User: The target is the C-terminal domain of human VPS28: NLNRCIADVVSLFITVMDKLRLEIRAMDEIQPDLRELMETMHRMSHLPPDFEGRQTVSQWLQTLSGMSASDELDDSQVRQMLFDLESAYNAFNRFLH
The starting binder is an antibody Fv: VH: EVQLVQSGAEVKKPGASVKVSCKASGYIFLNHIIHWVRQAPGQGLEWIGGISPNIGKSVYRRKFQGRVTMTADTSTSTVYMELSSLRSEDTAVYYCARQEGLGYLDVWGQGTLVTVSS VL: DVQVTQSPSSLSASVGDRVTITCRSSQSLEDEYYGNGLSWYLHKPGKAPQLLIYEASKRASGVPDRFSGSGSGTDFTLTISSLQPEDFATYYCMQDLESPPTFGQGTKVEIK

Computed backbone of the complex, before any changes:
């Protein structure tokens, strides 16, 4: 239901952002959570199709798809991904209000 | 209002362990990493480590690796720092602090004095 | 580890004085997305440290206008435009661009 999807989206945003903040940056540590985030957002019928978080997550999943399981994001990529996800999370919170 | 409230002062003997608590209120506990920072008498501030309450993982400064453990209890919105094998140079005021942004510390606890003496 | 060094270690000043404290980093703290990963804190004995400035130049909520931060890259400055009695304290810079976060050694601002 909607409330469960909202809780899952919030938890997944924070999980990925916290991994990046704690230097957990390998492809196989990040991609599963980010994929689940995308899938959960797709299940939210009330989330606008043009919600900026969809594009943000999609673009990062595309970048990750070109990496091997143990490949790590470099420092620049970590900061860029964290910034993008914080922006998307803030937009998601505004949507909920 | 965002608050971090720490447990009271401790007096310990060398070789013992101490566990300091930091109870968070006024914000969503799982949204922020909590750091621990200490100040020994006459010294500056020294970062010890940080913990994500959401994922339950911690990172520690190398000098404390093996002696420090950080945990979080989501049901009470409390983080803990346990420091083992205490020595006299561990005498310090220990602070918890909340991370914002990339890593600046916007809210601090009141501090917990830990005195290690024989 | 990234080293940050403050200057001076201490200074004496009178109420109303303009005070300048510098912080120098062993490597650039500039980031395309987060700006400069440098923050300034005020610390009085027996009290919690208080955030004054983050991202080199942004004033934290509730911090008076007399506090300002400037600089980029490796050289940063905290300025107190007109020192007040409550400003006598020790000031710390901290870099948070690279793990582990590291603090400057502190600058004690004392009453003349």
């Amino acid at each position: 239901n909607l409330n469960r999807c909202i809780a899952d989206v919030v938890s997944l945003f924070i999980t990925v952002m916290d991994k990046l903040r704690l230097e957990i940056r390998a492809m196989d540590e990040i991609q599963p959570d980010l994929r689940e985030l995308m899938e959960t957002m797709h299940r939210m019928s009330h989330l606008p199709p043009d919600f900026e978080g969809r594009q943000t997550v999609s673009q990062w999943l595309q970048t990750l798809s070109g990496m091997s399981a143990s490949d790590e994001l470099d420092d620049s990529q970590v900061r860029q991904m964290l910034f993008d996800l914080e922006s998307a999370y803030n937009a998601f919170n505004r949507f909920l209000h | 209002e965002v608050q971090l409230v720490q447990s009271g002062a401790e007096v310990k003997k060398p070789g013992a362990s101490v566990k300091v608590s930091c109870k968070a209120s006024g914000y969503i506990f799982l949204n922020h990493i909590i750091h621990w920072v200490r100040q020994a008498p006459g010294q500056g501030l020294e970062w010890i480590g940080g913990i994500s309450p959401n994922i339950g993982k911690s990172v520690y400064r190398r000098k404390f690796q093996g002696r420090v453990t950080m945990t979080a209890d989501t049901s009470t919105s409390t983080v803990y720092m346990e420091l083992s094998s205490l020595r006299s140079e561990d005498t310090a005021v220990y602070y918890c602090a909340r991370q914002e942004g990339l890593g600046y510390l916007d809210v601090w606890g009141q501090g917990t004095l830990v005195t290690v003496s024989s | 580890d990234v080293q940050v060094t403050q200057s001076p270690s201490s200074l004496s000043a009178s109420v109303g004085d303009r005070v300048t404290i510098t912080c120098r980093s062993s490597q650039s703290l500039e980031d395309e997305y987060y700006g400069n990963g440098l923050s300034w804190y005020l610390h009085k004995p027996g009290k919690a440290p208080q955030l004054l400035i983050y991202e080199a130049s942004k004033r934290a909520s509730g911090v008076p206008d007399r506090f300002s931060g400037s600089g980029s890259g490796t050289d940063f400055t905290l300025t107190i435009s007109s020192l007040q009695p409550e400003d006598f304290a020790t000031y710390y810079c901290m870099q948070d661009l690279e793990s582990p976060p590291t603090f400057g050694q502190g600058t004690k601002v004392e009453i003349k």
Where do they meet?

Reply: On a mostly helical surface, with the heavy chain around target residues Ile14 to Ile24 and the light chain mainly around Arg79 to Glu86. Binder residues carry H: or L:, target residues have no prefix, and numbering is sequential along each chain. All structures and binding outcomes here are computer predictions, not measurements.

User: The first round makes H:Asn31→Val, H:Ile33→Leu, H:Ser52→Arg and L:Leu97→Gln. H:Asn31 grazes Ile14, H:Ile33 rests on Asp18, Arg21 and Leu22, H:Ser52 hydrogen-bonds to Asp18, and L:Leu97 contacts Arg79. Do these mutations impair binding?

Reply: Yes, predicted binding is severely impaired, and the start remains the baseline. No reliable pose emerges. Arginine may be too bulky for serine's place, but no mutation is tested alone.

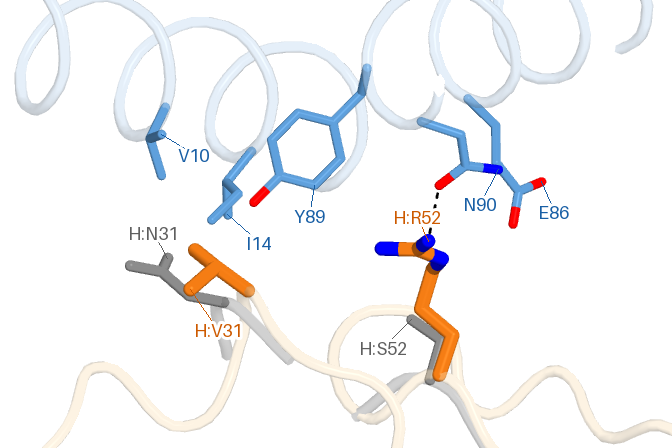
H:Ser52→Arg and H:Asn31→Val near Val10, Ile14 and Tyr89, with the old binder overlaid on the new pose (old side chains gray, new orange, target blue). Here and below, any dashes link polar atoms that lie close in one sampled model; a bond that most other predictions lack is treated as absent in the text.

User: Next come H:Asn54→Lys and H:Gln99→Glu. The asparagine touches Ile14 and hydrogen-bonds to Thr15, while the glutamine skims Arg21. Is this likely to hurt the interaction?

Reply: No, the predicted interaction stays about the same, so neither is kept. H:Lys54 touches Ile14 and hydrogen-bonds to Ser11, and H:Glu99 forms a salt bridge with Arg21, without evident net benefit.

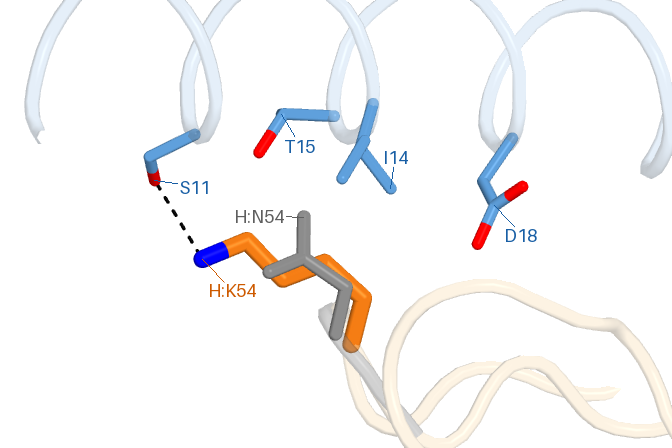
H:Asn54→Lys beside Ser11, Ile14, Thr15 and Asp18.

User: H:Ile55 lies against Thr15, Asp18 and Lys19, and H:Val59 brushes Leu22. L:Tyr34 covers Arg79, Leu82, Phe83 and Glu86, hydrogen-bonding to Glu86 and the Phe83 backbone. Tell me whether H:Ile55→Asn, H:Val59→Met and L:Tyr34→Lys gain or lose affinity.

Reply: The variant loses much of its predicted affinity and is dropped. Its placement is uncertain, though removing aromatic and aliphatic packing together is a plausible cause.

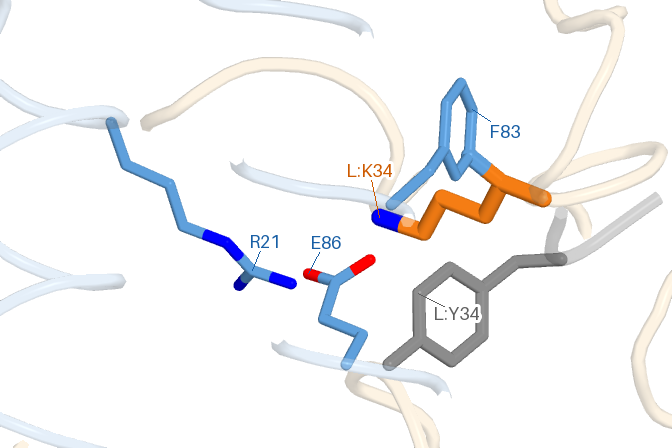
L:Tyr34→Lys with Arg21, Phe83 and Glu86, the old binder overlaid on the new pose.

User: Do H:Leu30→Tyr, H:Asn31→Tyr and L:Tyr34→Phe impair binding? Both heavy-chain residues only just reach Ile14, while L:Tyr34 makes those hydrogen bonds.

Reply: No; modelled binding is left intact, and the baseline stands. Both new tyrosines meet Ile14, and H:Tyr31 also touches Val10 and hydrogen-bonds to Tyr89. L:Phe34 retains most packing but lacks the bonding hydroxyl, so gains and losses may cancel.

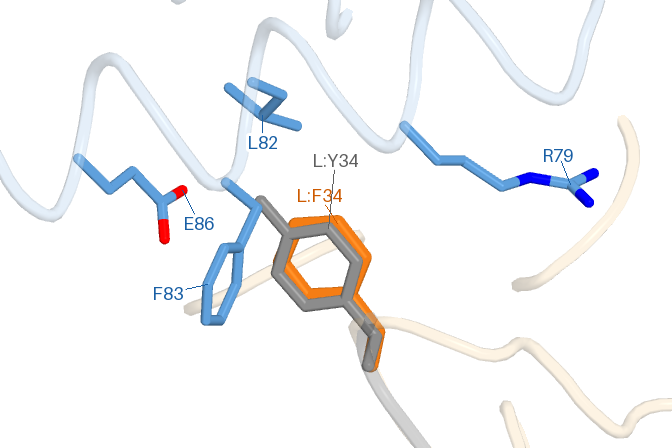
L:Tyr34→Phe among Arg79, Leu82, Phe83 and Glu86.

User: Are H:Asn31→Phe, H:His32→Tyr, H:Gln99→Glu and L:Asp96→Asn likely to hurt? H:Asn31 and H:Gln99 graze Ile14 and Arg21 respectively, and the others lack stable contacts.

Reply: No, they are predicted to help, and all enter the baseline. H:Phe31 settles on Val10 and Ile14. In CDR-H3, H:Glu99 pairs with Arg21, the H:Gly101 backbone hydrogen-bonds to that arginine, and H:Leu102 reaches Leu82. Nonpolar burial and charge pairing may both contribute.

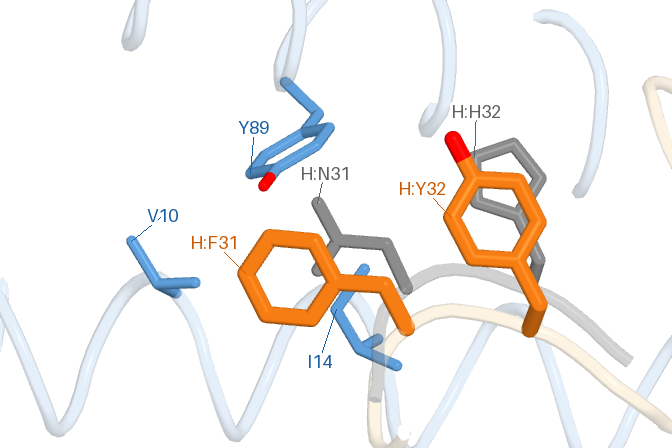
H:Asn31→Phe and H:His32→Tyr with Val10, Ile14 and Tyr89.

User: Now take H:Phe31→Gln, H:Ile33→Glu, L:Asp31→Trp and L:Tyr34→Arg. L:Asp31 has a salt bridge to Arg79, and the others cover the Ile14, Asp18 and Phe83 areas. Is affinity gained or lost?

Reply: Computed affinity falls sharply, and the set is discarded. There is no trustworthy pose to inspect, but the mutations remove packing groups and a salt bridge, and could put like charges beside Asp18 and Arg79.

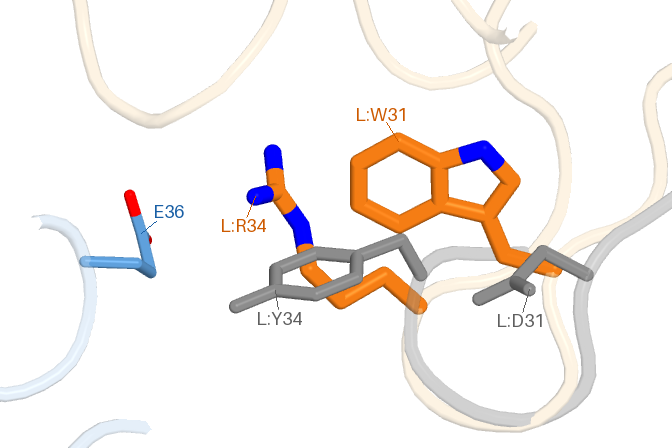
L:Tyr34→Arg and L:Asp31→Trp with Glu36, the old binder overlaid on the new pose.

User: Do H:Tyr32→His and H:Asn54→Leu impair binding? The tyrosine has no lasting contact, and the asparagine meets Ile14 and Thr15.

Reply: No, they improve predicted binding and are carried forward. H:Leu54 gives up the Thr15 hydrogen bond but stays against Ile14. Leucine may suit that nonpolar neighbour, although the reversion to histidine could also matter.

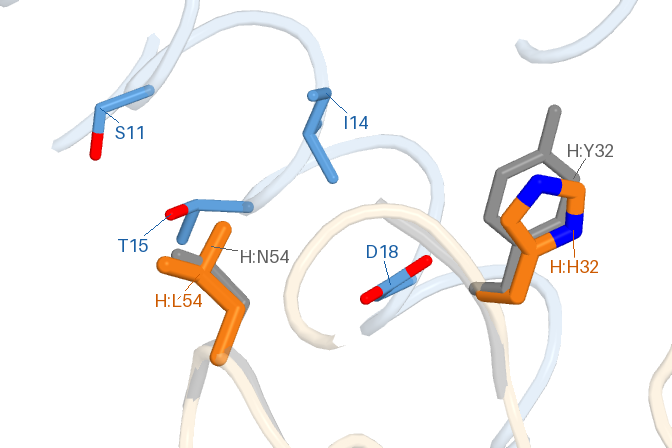
H:Asn54→Leu and H:Tyr32→His with Ser11, Ile14, Thr15 and Asp18.

User: Is H:Leu54→Ile, at that Ile14 contact, likely to hurt?

Reply: No, it is expected to help slightly, and it joins the baseline. Isoleucine touches Ser11 as well as Ile14, perhaps because its branching fits better. H:Lys57 also gains a salt bridge to Glu29.

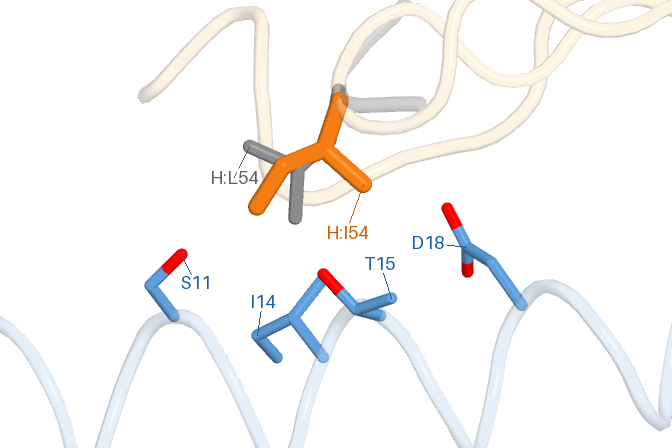
H:Leu54→Ile beside Ser11, Ile14, Thr15 and Asp18.

User: Tell me whether H:Ile54→Lys with L:Glu30→Tyr gains or loses affinity. The isoleucine sits on Ser11 and Ile14, and the glutamate has no regular target partner.

Reply: Neither; predicted affinity is essentially unchanged, and the baseline holds. Lysine preserves that packing and hydrogen-bonds to Ser11 and Thr15, possibly offset by losses elsewhere, including the Glu29 salt bridge.

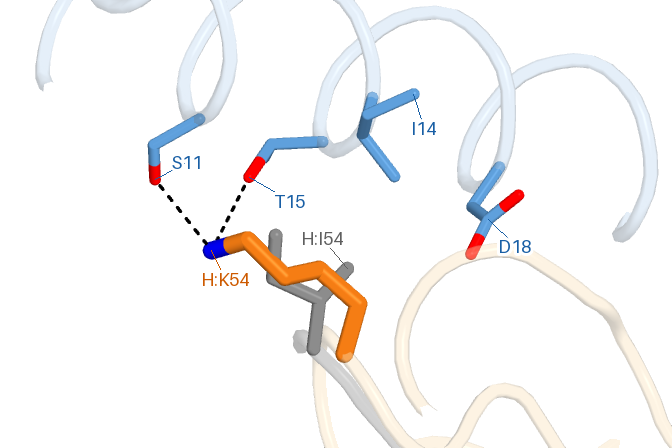
H:Ile54→Lys beside Ser11, Ile14, Thr15 and Asp18.

User: Do H:Gly101→Asp, H:Leu102→Glu and L:Ser99→Arg impair binding? The glycine bonds to Arg21, the leucine touches Leu82, and the serine skims Glu23.

Reply: No; computed binding holds about level, and none is kept. L:Arg99 pairs with Glu23 and hydrogen-bonds to the Arg21 and Leu22 backbones. That may be balanced by H:Asp101 and H:Glu99 losing their bonds to Arg21, and by H:Glu102 sitting near the like-charged Glu86.

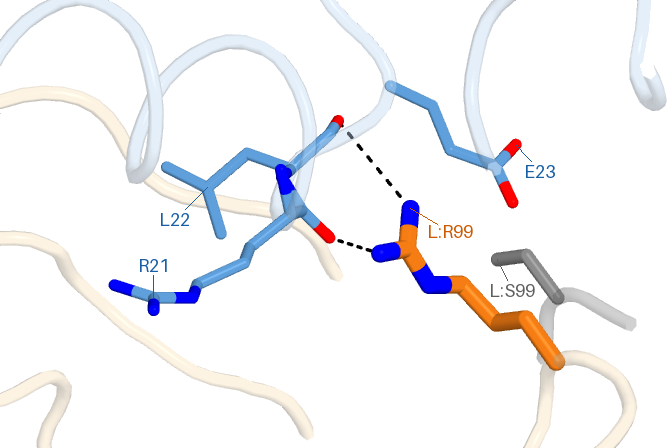
L:Ser99→Arg with Arg21, Leu22 and Glu23.

User: Are H:Ile54→Leu, H:Glu99→Gln, H:Asp106→Tyr and L:Glu98→Ser likely to hurt? H:Ile54 touches Ser11 and Ile14, H:Glu99 pairs with Arg21, H:Asp106 has no firm contact, and L:Glu98 pairs with Arg79 close to Asp75.

Reply: No, the modelled interaction stays much the same, and the baseline is retained. The Ser11 contact and both salt bridges disappear. Less repulsion from Asp75 might compensate, but the contacts do not fully explain this.

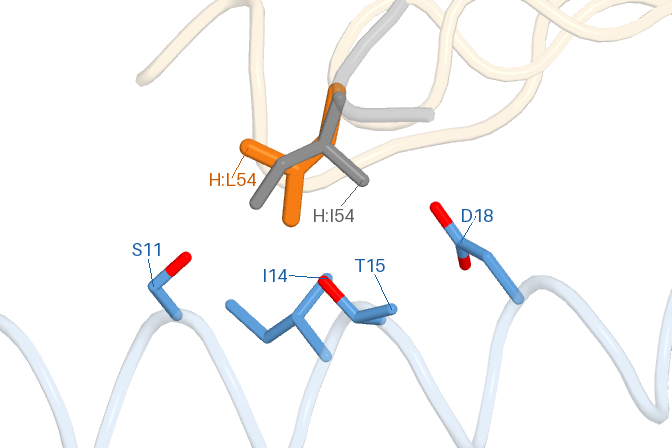
H:Ile54→Leu beside Ser11, Ile14, Thr15 and Asp18.

User: Does H:Ile54→Arg alone, over Ser11 and Ile14, gain or lose affinity?

Reply: It loses predicted affinity, so isoleucine stays. Arginine keeps both contacts and hydrogen-bonds to Ser11, but H:Phe31 leaves Val10, H:Ile33 leaves Asp18, and the Glu29 bridge breaks. Its bulky tip may displace neighbouring residues.

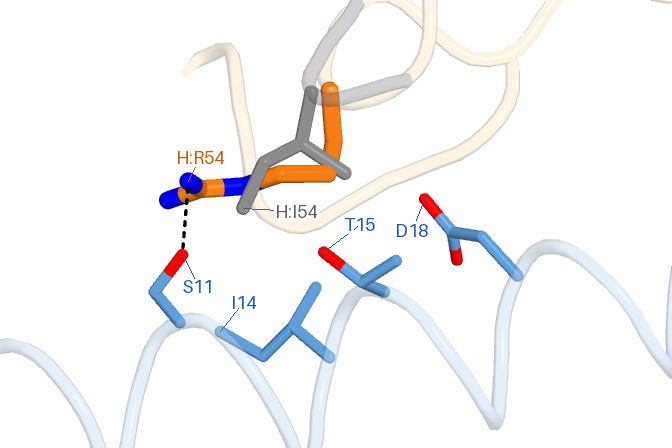
H:Ile54→Arg beside Ser11, Ile14, Thr15 and Asp18.

User: Do H:Ile55→Asp, H:Glu99→Tyr, L:Tyr33→Arg and L:Ser99→His impair binding? H:Ile55 touches Thr15 and Lys19, H:Glu99 pairs with Arg21, L:Tyr33 engages Gln80 and Phe83, and L:Ser99 brushes Glu23.

Reply: Yes, predicted binding is impaired, and the baseline stays. H:Asp55 keeps only Thr15, H:Tyr99 touches Arg21 without a salt bridge, and L:His99 rests on Glu23. L:Arg33 retains its partners but brings positive charge beside Arg79. Poorer charge matching is a likely contributor.

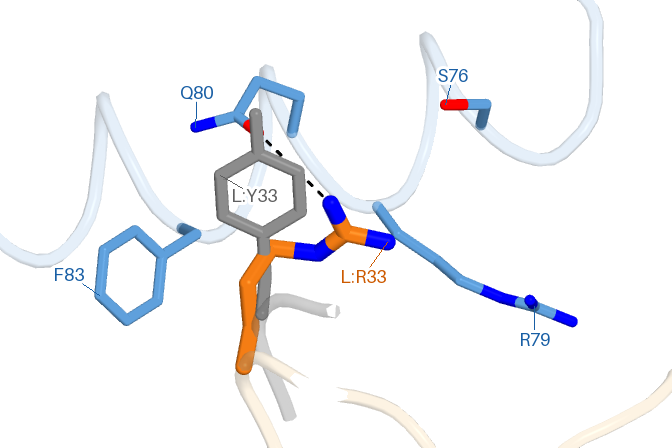
L:Tyr33→Arg with Ser76, Arg79, Gln80 and Phe83.

User: Are H:Ile54→Lys, H:Tyr104→Ile and L:Glu30→Tyr likely to hurt? Of the old residues, only H:Ile54 consistently meets the target, at Ser11 and Ile14.

Reply: No, they are predicted to help slightly, and all are kept. Lysine again adds hydrogen bonds to Ser11 and Thr15, while H:Ile104 and L:Tyr30 make no stable contact. The same set without H:Tyr104→Ile is neutral, which suggests a small indirect effect of that mutation, perhaps on CDR-H3 shape.

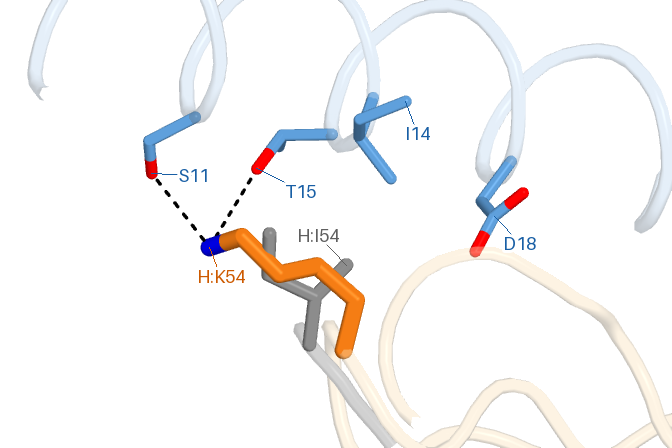
H:Ile54→Lys with Ser11, Ile14, Thr15 and Asp18.

User: Which design is best overall?

Reply: This latest baseline, predicted to bind far better than the start. It carries H:Asn31→Phe, H:Asn54→Lys, H:Gln99→Glu, H:Tyr104→Ile, L:Glu30→Tyr and L:Asp96→Asn.
Its sequence is: VH: EVQLVQSGAEVKKPGASVKVSCKASGYIFLFHIIHWVRQAPGQGLEWIGGISPKIGKSVYRRKFQGRVTMTADTSTSTVYMELSSLRSEDTAVYYCAREEGLGILDVWGQGTLVTVSS VL: DVQVTQSPSSLSASVGDRVTITCRSSQSLYDEYYGNGLSWYLHKPGKAPQLLIYEASKRASGVPDRFSGSGSGTDFTLTISSLQPEDFATYYCMQNLESPPTFGQGTKVEIK

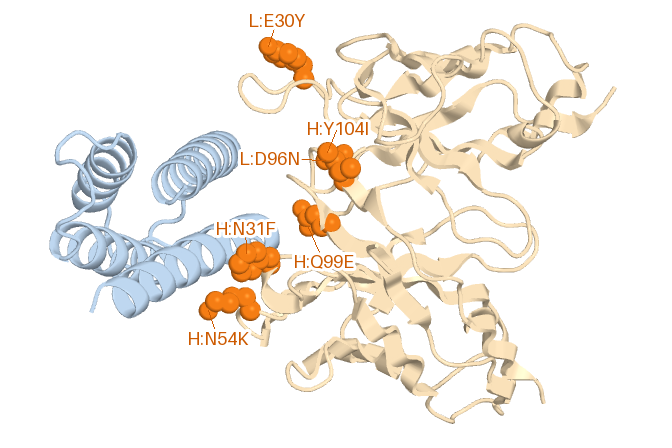
The whole final complex, target pale blue and binder pale orange, with side chains that differ from the start as orange spheres.

User: What does this target want from a binder?

Reply: The predictions favor an aromatic ring at H:31 over Val10 and Ile14, and small, hydrogen-bonding H:Ser52 at Asp18, flanked by nonpolar H:Ile33 and H:Ile55. At H:54, isoleucine or lysine covers Ser11 and Ile14. H:Glu99 and the H:Gly101 backbone engage Arg21, although some variants lose those bonds with little predicted cost.

Across the site, they favor aromatic L:Tyr33 and L:Tyr34 around Phe83, H:Leu102 on Leu82, and acidic L:Asp31 beside Arg79. They argue directly against arginine at H:54. Less certainly, since these mutations come in groups, they disfavor bulk at H:52, acidic or polar replacements for H:Ile33 and H:Ile55, and positive charges at L:33 and L:34.